# Substitutions in a minibinder against a DUF2259 domain-containing protein

Target, a DUF2259 domain-containing protein: MRFPGRIAAAAFASLLIAGAANAGDIASFRPIGFSPDGGIFAFEEYGIQDGSGFPYSSIFFIDTRKDAFLPDTPIRVRMNNENAGLSSARAKAAAQAAPLVQKFAMDAAPGLMAAFNPVTETESPDHSLTYRQYAMDPPVGGKFALALEEIALPPSALCKDVTPQSIGFRLSFEMEDGQPSQRLLHADQKIPESRNCPTGYRLGGVMVHHPDGKDPVHVVLVQVLSFGFEGRDGHWIAVPAPVTP

Starting binder, 92 residues: MKEKYLLKIIKRNLDTGQKKRRRYKVKDPKEMHRIVEKEIESTMDPLSDLPSRSSSDDDGSPQVRRFKNKNGENVEMKMKLSRLDDLSLDFD

Folding the sequences together gives this model.
């Protein structure tokens, strides 16, 4: 099913209200882990594509220093058959990712989810997140605080007829290890096509790894919300956050 | 002389009631983090969903994690840290 155009979509959203109860494709997130030296982070996102019913799995490998995908990644699998199981899509993606997982020894460094803010958590803020990198009882180390600011930007060519503006983001620390901070981690200058037509963002969590003899690596997990036919779609991006500037 | 902390890792199988406890003398938080990573890796099903986190005592600290083990059973894992100079030393 497709939107017939921006005017019809806006009018239908006004009149129907019931679309809010049928959420779109909110992708699930699974951390794969880090290379032991912290230089690579990998994760999977998976789900059932809104509209088609096709199961999919995508696996991302990020150079944490360059904030860039590794060559020949992400790995993207979609089963063009609504009767194929999600487990089939995930198994196929995992098989294609296995050489890189083995090459970088990522099984040995799964990392720790130091902060987790699932979309089902209605009492947590979407644009701020606090955590400690040594998440123990009692707490160890100082707090980190993240702030996300949504920025109005011109829409991509694909979204000009859907909205006069699209939403990008800035991400920064406001506190690092107990000390005030204003360190910028990411700022969009244009909306990448890979984000479709983004309508908002959520801070979804933080992954942490402490390589032996090296500075810790934090990776901020951001959920990109965008237009979908049956509600908003949600997809994951990872923003490396080196702790020592 | 370098160990300053006792780390307790408690795994409870919520489906069977089985409980396992391990204790480690550790020197610093980085060593603790690495031990916790290994304990998760040895138990968690790699296709498991993200671990749950309790929000009830949330200064960012309570590390009660819930995930499925490699047999698909629900496991709760707790990580408790004590400073050795704050405890009666019961270890030889």
């Amino acid at each position: 099913m497709r939107f017939p155009g921006r005017i019809a979509a806006a009018a239908f959203a006004s009149l129907l209200i019931a679309g809010a109860a049928n959420a779109g494709d909110i992708a699930s997130f699974r951390p794969i882990g880090f290379s032991p030296d912290g230089g690579i982070f990998a994760f999977e996102e998976y789900g059932i594509q809104d509209g088609s019913g096709f199961p999919y799995s995508s696996i991302f490998f990020i150079d944490t220093r360059k904030d860039a995908f590794l060559p020949d990644t992400p790995i993207r699998v979609r089963m063009n058959n609504e009767n194929a199981g999600l487990s089939s899509a995930r198994a196929k993606a995992a098989a294609q990712a296995a050489p890189l997982v083995q090459k970088f020894a990522m099984d040995a460094a799964p990392g720790l989810m130091a902060a987790f803010n699932p979309v089902t958590e209605t009492e947590s803020p979407d644009h701020s997140l606090t955590y400690r990198q040594y998440a123990m009882d009692p707490p160890v180390g100082g707090k980190f605080a993240l702030a996300l600011e949504e920025i109005a930007l011109p829409p991509s060519a694909l979204c000009k007829d859907v909205t006069p503006q699209s939403i990008g983001f800035r991400l920064s620390f406001e506190m690092e290890d107990g000390q005030p901070s204003q360190r910028l981690l990411h700022a969009d200058q244009k909306i990448p096509e890979s984000r479709n037509c983004p309508t908002g963002y959520r801070l979804g969590g933080v992954m942490v790894h402490h390589p032996d003899g090296k500075d810790p690596v934090h990776v901020v997990l951001v959920q990109v919300l965008s237009f979908g036919f049956e509600g908003r779609d949600g997809h994951w991006i990872a923003v490396p956050a080196p702790v020592t500037p | 002389m370098k160990e300053k902390y006792l780390l307790k890792i408690i795994k409870r199988n919520l489906d069977t009631g089985q409980k396992k406890r391990r204790r480690y003398k550790v020197k610093d938080p980085k060593e603790m983090h690495r031990i916790v990573e290994k304990e998760i890796e040895s138990t968690m099903d790699p296709l498991s969903d993200l671990p749950s986190r309790s929000s009830s005592d949330d200064d960012g600290s309570p590390q009660v994690r819930r995930f499925k083990n490699k047999n698909g059973e629900n496991v709760e894992m707790k990580m408790k840290l004590s400073r050795l100079d704050d405890l009666s030393l019961d270890f030889d």

The site combines target strands, including Leu112 to Phe116, with neighboring loops around Pro110, Met136 and His210. The binder meets it with a helix, a loop and strands.

All structures and binding outcomes here are computed, and none has experimental support. Each trial alters the template, meaning the best design so far.

## Trial 1: Leu50 to Phe, Lys80 to Thr

Does this variant bind more or less tightly than the starting design?

Prediction: More tightly, so it becomes the template. In the binder's loop, Phe50 keeps leucine's contacts with target Pro31 and Met113, trading Phe29 and Phe116 for Pro110, Gly111, Leu112 and Met207. The broad ring plausibly suits this nonpolar patch. Position 80 only grazes the target either way, though neither substitution is tested alone.

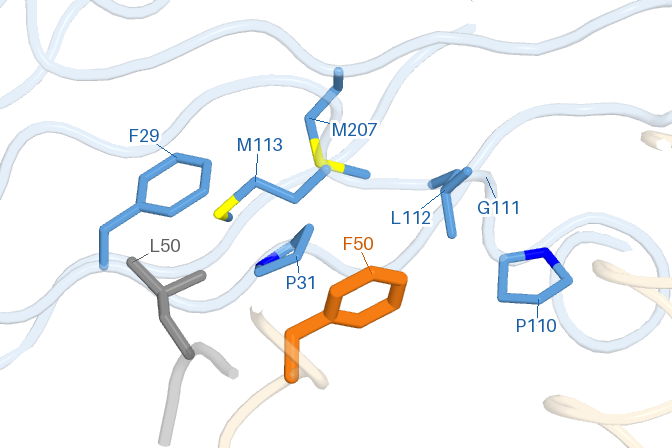
Leu50 to Phe near target Pro31, Leu112 and Met113, with the old side chain gray, the new one orange and target residues blue. The close-ups each come from a single predicted structure, whose polar contacts are dashed; only those that persist from model to model count as bonds in the text.

## Trial 2: Arg34 to Tyr, Gln63 to Pro

After these substitutions, how well does the binder bind?

Prediction: Probably less well, with no reliable pose, so the template stays. Helix residue Arg34 gives up its salt bridge to target Asp212. Gln63 normally lies against target Ala135 to Asp137, and proline may distort its strand.

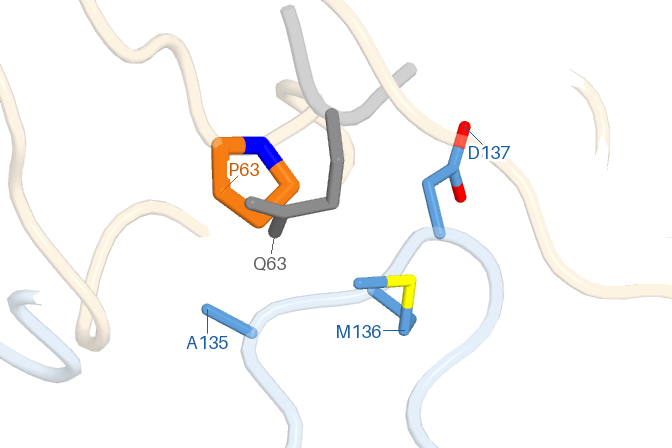
Gln63 to Pro beside target Ala135, Met136 and Asp137.

## Trial 3: His33 to Lys, Gln63 to Tyr

Is this pair harmful or helpful?

Prediction: Very harmful, apparently, and it is dropped. In the template, helix residue His33 nestles among target Leu112, Tyr134, Val208 and His210. A charge may be unwelcome there, or tyrosine too bulky at 63, but the variant's placement is too uncertain to tell.

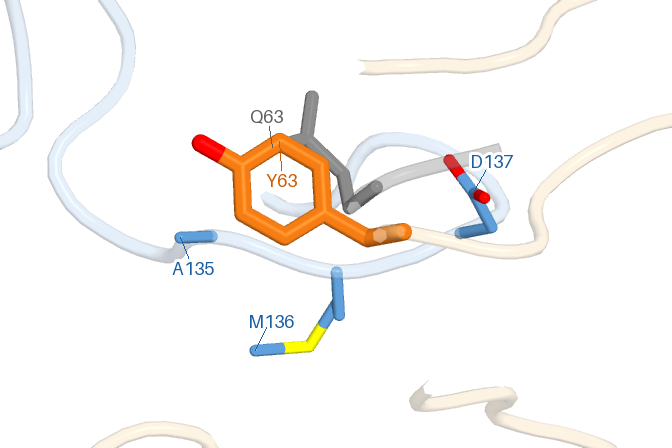
Gln63 to Tyr, overlaid on the earlier pose, by target Ala135, Met136 and Asp137.

## Trial 4: Glu41 to Asp, Leu47 to Asn

Does binding go down after these substitutions?

Prediction: Yes, sharply, and neither is kept. The template's Glu41 rests on target Pro110, while Leu47 merely brushes target Arg30, Arg90 and Ala94. These modest contacts do not explain why the variant lacks a dependable pose.

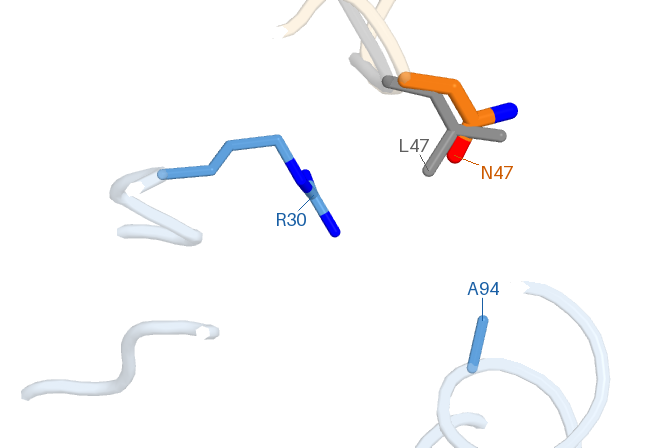
Leu47 to Asn near target Arg30 and Ala94.

## Trial 5: Glu37 to Trp, Leu81 to Phe

Does this variant hold the target more or less tightly than the template?

Prediction: Far less tightly, with no trustworthy pose, so it is discarded. Helix residue Glu37 hydrogen-bonds to target His209 and the Gly111 backbone, an arrangement tryptophan is unlikely to reproduce. Phenylalanine might also disturb the backbone pairing of binder position 81 with target Asp137.

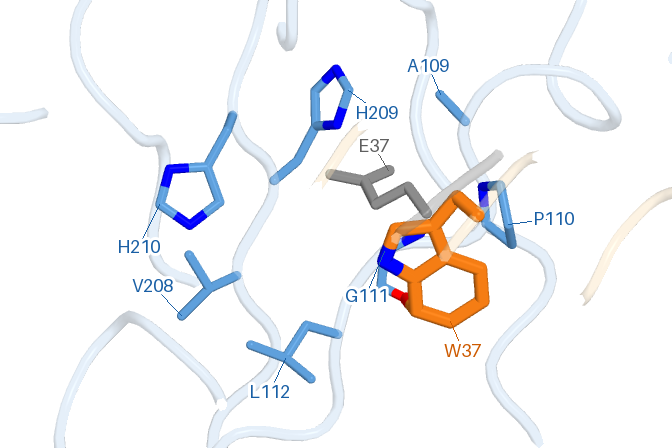
Glu37 to Trp by target Pro110, Gly111 and His209.

## Trial 6: Leu81 to Val

How well does the binder bind with this substitution alone?

Prediction: Probably better, and Val81 joins the template. It retains the backbone hydrogen bond to target Asp137 and adds packing against Met136. Valine's branched shape favors strands, which may steady this pairing.

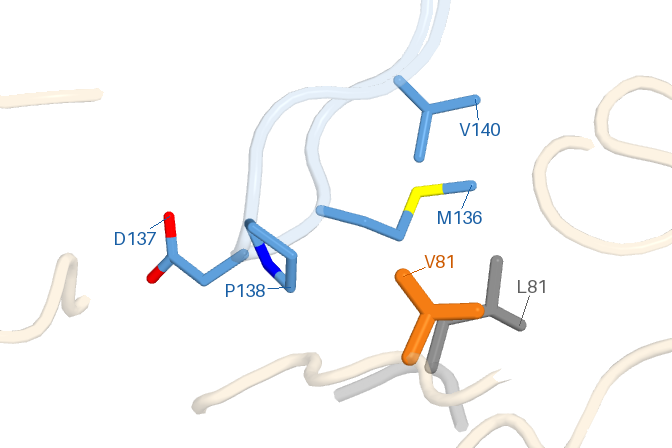
Leu81 to Val beside target Met136 and Asp137.

## Trial 7: His33 to Thr, Val81 to Lys

Do these substitutions hurt or help?

Prediction: They appear to hurt, and the template stands. Thr33 touches only target His210, losing Leu112, Tyr134 and Val208. Lys81 gains contacts with target Pro138 and Val140, so the underfilled pocket at 33 seems the likelier cause.

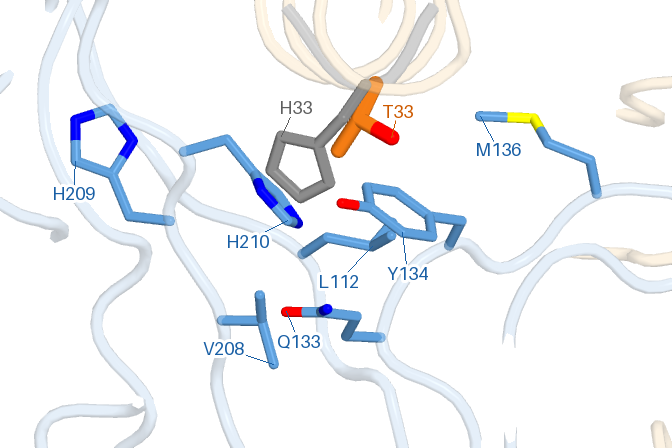
His33 to Thr among target Leu112, Tyr134, Val208 and His210.

## Trial 8: His33 to Met, Arg34 to Gln

Does binding fall with this pair?

Prediction: No, it rises, and both carry forward. Met33 keeps target Leu112, Tyr134 and His210 and exchanges Val208 for Met136, perhaps because its flexible, nonpolar chain molds to the pocket. Gln34 loses the Asp212 salt bridge but still bonds to the target's His210 backbone. Binder Lys30 gains hydrogen bonds to the backbone of target Pro211 and Lys214.

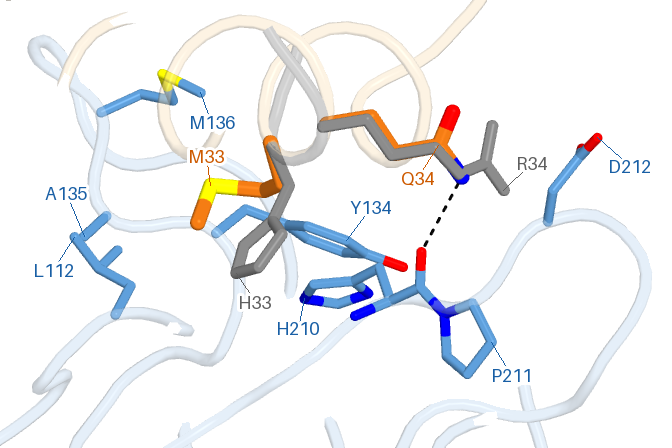
His33 to Met and Arg34 to Gln near target Leu112, Tyr134, His210 and Asp212.

## Trial 9: Met33 to Leu

Is this variant's grip tighter or looser than the template's?

Prediction: Much looser, with no credible pose, so Met33 stays. Leucine is also nonpolar, but its shorter, forked chain may not fit between target Leu112, Tyr134, Met136 and His210 as methionine does. Shape seems to matter as well as hydrophobicity.

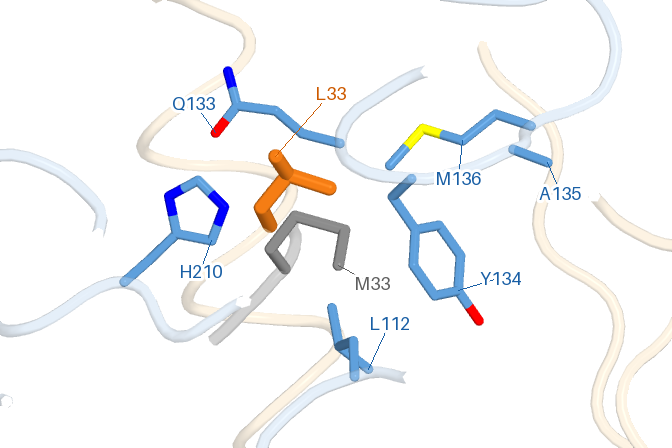
Met33 to Leu among target Leu112, Tyr134, Met136 and His210.

## Trial 10: Pro46 to Tyr, Gln63 to Tyr

How does the binder fare after these substitutions?

Prediction: It probably binds less well, and both are rejected. Tyr63 touches the same target residues as glutamine, but loop position 46 loses its backbone hydrogen bond to target Arg30. The pose shifts, and binder Phe50 leaves target Pro31, Pro110 and Gly111. Proline's rigidity may help position this loop.

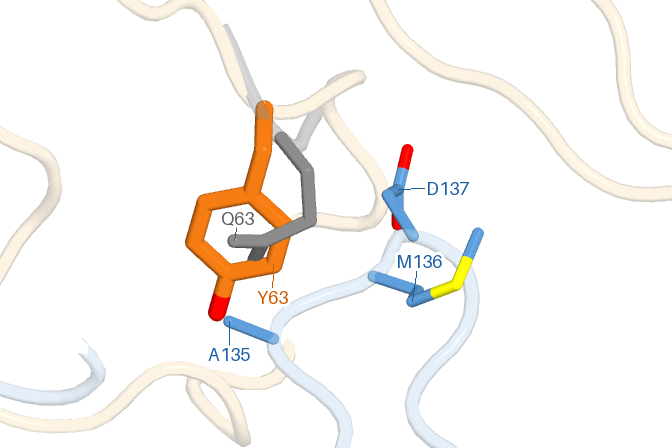
Gln63 to Tyr against target Ala135, Met136 and Asp137.

## Trial 11: Asp58 to Gln, Ser61 to Gly

Are these loop substitutions harmful or helpful?

Prediction: Helpful, apparently, and they enter the template. Position 58 swaps a salt bridge with target Lys143 for a hydrogen bond to the Thr130 backbone. Gly61, like serine, hardly meets the target but may ease the loop's turn. Their separate effects are unknown.

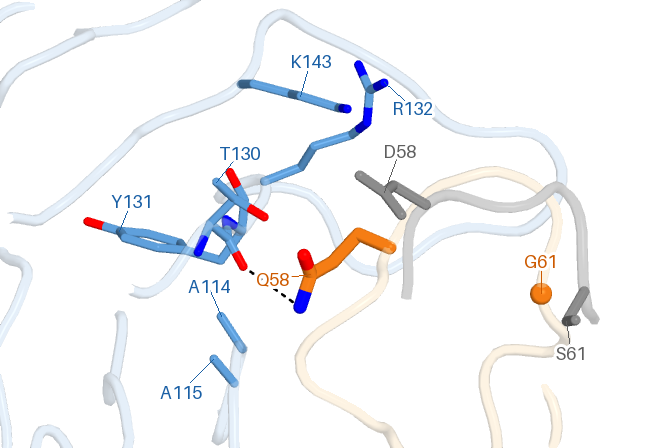
Asp58 to Gln and Ser61 to Gly, with target Thr130 and Lys143.

## Trial 12: Asp49 to Val, Ser56 to Phe

Does binding weaken here?

Prediction: Yes, it weakens, so the template is unchanged. Val49 cannot make aspartate's hydrogen bond to target Tyr46, a plausible cost. Loop position 56 goes from skimming target Ser124 to skimming Phe116, offering little in return.

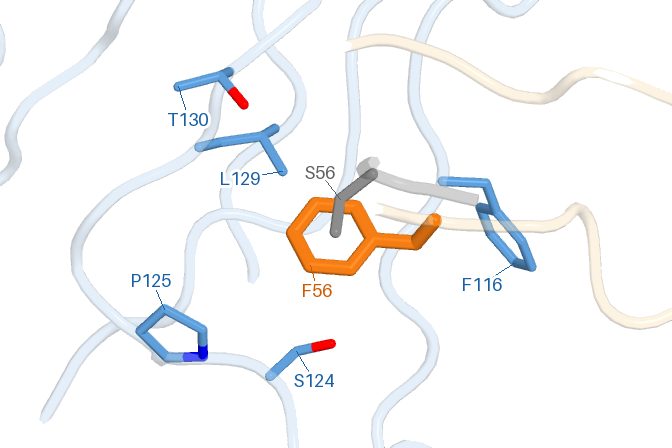
Ser56 to Phe near target Phe116 and Ser124.

## Trial 13: Glu41 to Ala, Ser55 to Arg

Does this variant bind more or less strongly than the template?

Prediction: About equally, and it is not adopted. Ala41 sits against target Ala108 and Pro110 just as glutamate does, suggesting the charge is dispensable. Arg55 finds no lasting partner, where serine has only a glancing contact with target Phe116.

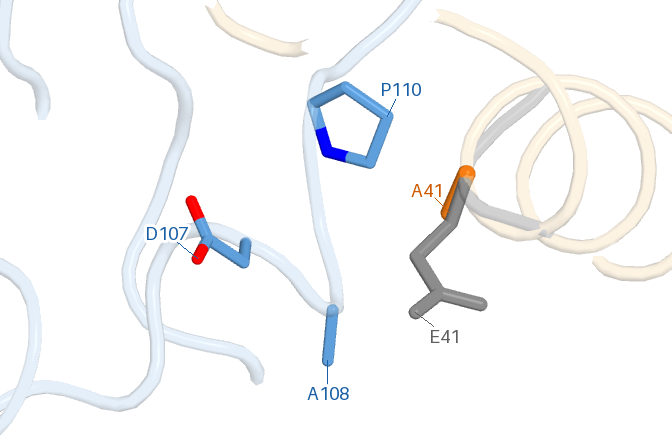
Glu41 to Ala beside target Ala108 and Pro110.

## Trial 14: Ser55 to Phe, Ser56 to Phe, Ser82 to Thr, Arg83 to Phe

How well does the binder bind after all four?

Prediction: Probably better, making this the template. Phe56 now settles against target Phe116, ring against ring, with binder Asp49 still present, unlike in trial 12. The other three make no persistent target contact and may act through the binder's own shape. No single substitution can take the credit.

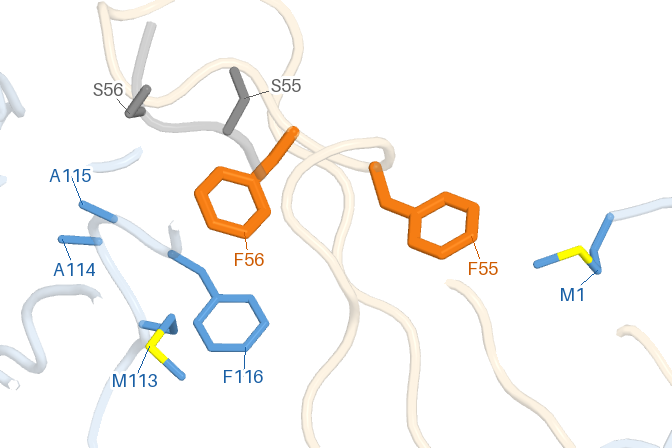
Ser55 to Phe and Ser56 to Phe near target Ala115 and Phe116, with the old binder overlaid on the new pose.

## Trial 15: Gln63 to Met

Is this substitution harmful or helpful?

Prediction: Very harmful, apparently, so Gln63 remains. Methionine touches target Ala135 and Met136 as glutamine does. Binder Met33 gains contact with target Met136, while binder Val81 loses it and Met32 loses target Val140. These small shifts do not fully explain so large a drop.

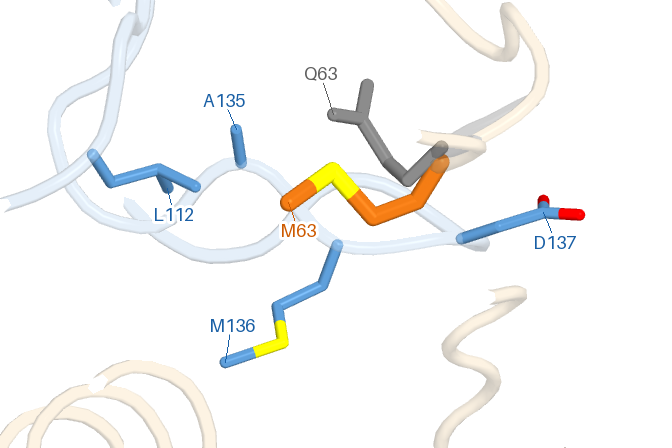
Gln63 to Met by target Leu112, Ala135 and Met136.

## The final design

The best design comes from trial 14 and also carries the substitutions of trials 1, 6, 8 and 11. It is predicted to bind far better than the start, with a confidently modelled interface.

Final sequence: MKEKYLLKIIKRNLDTGQKKRRRYKVKDPKEMMQIVEKEIESTMDPLSDFPSRSFFDQDGGPQVRRFKNKNGENVEMKMTVTFLDDLSLDFD

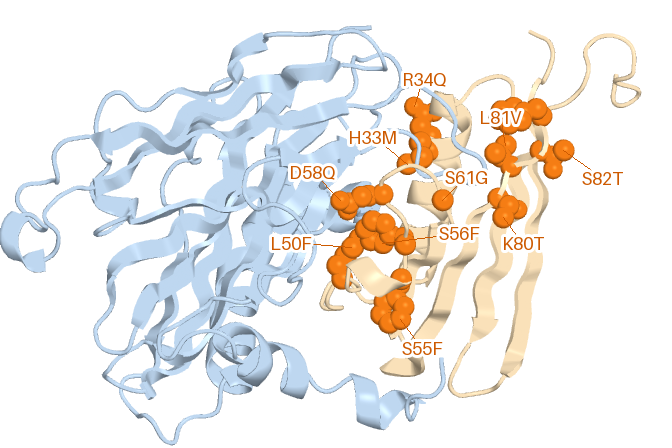
The final complex, with the target pale blue, the binder pale orange and side chains that differ from the start as orange spheres.

## What does this target want from a binder?

The predictions favor a helix with flexible, nonpolar Met33 among target Leu112, Tyr134 and His210, and polar Lys30, Gln34 and Glu37 bonding to the target backbone. In the binder's loop, they favor aromatic Phe50 on target Pro31 and Met113 and Phe56 on Phe116, with Pro46 bonding to target Arg30 and acidic Asp49 to Tyr46. In its strands, they favor Gln63 and compact Val81 around target Met136, preserving the backbone pairing with Asp137.

They argue most clearly against leucine at binder position 33 and methionine at 63, each tested alone. Paired substitutions also caution against lysine or threonine at 33, proline or tyrosine at 63, and replacing Glu37, Pro46 or Asp49. Salt bridges to target Asp212 and Lys143 appear expendable.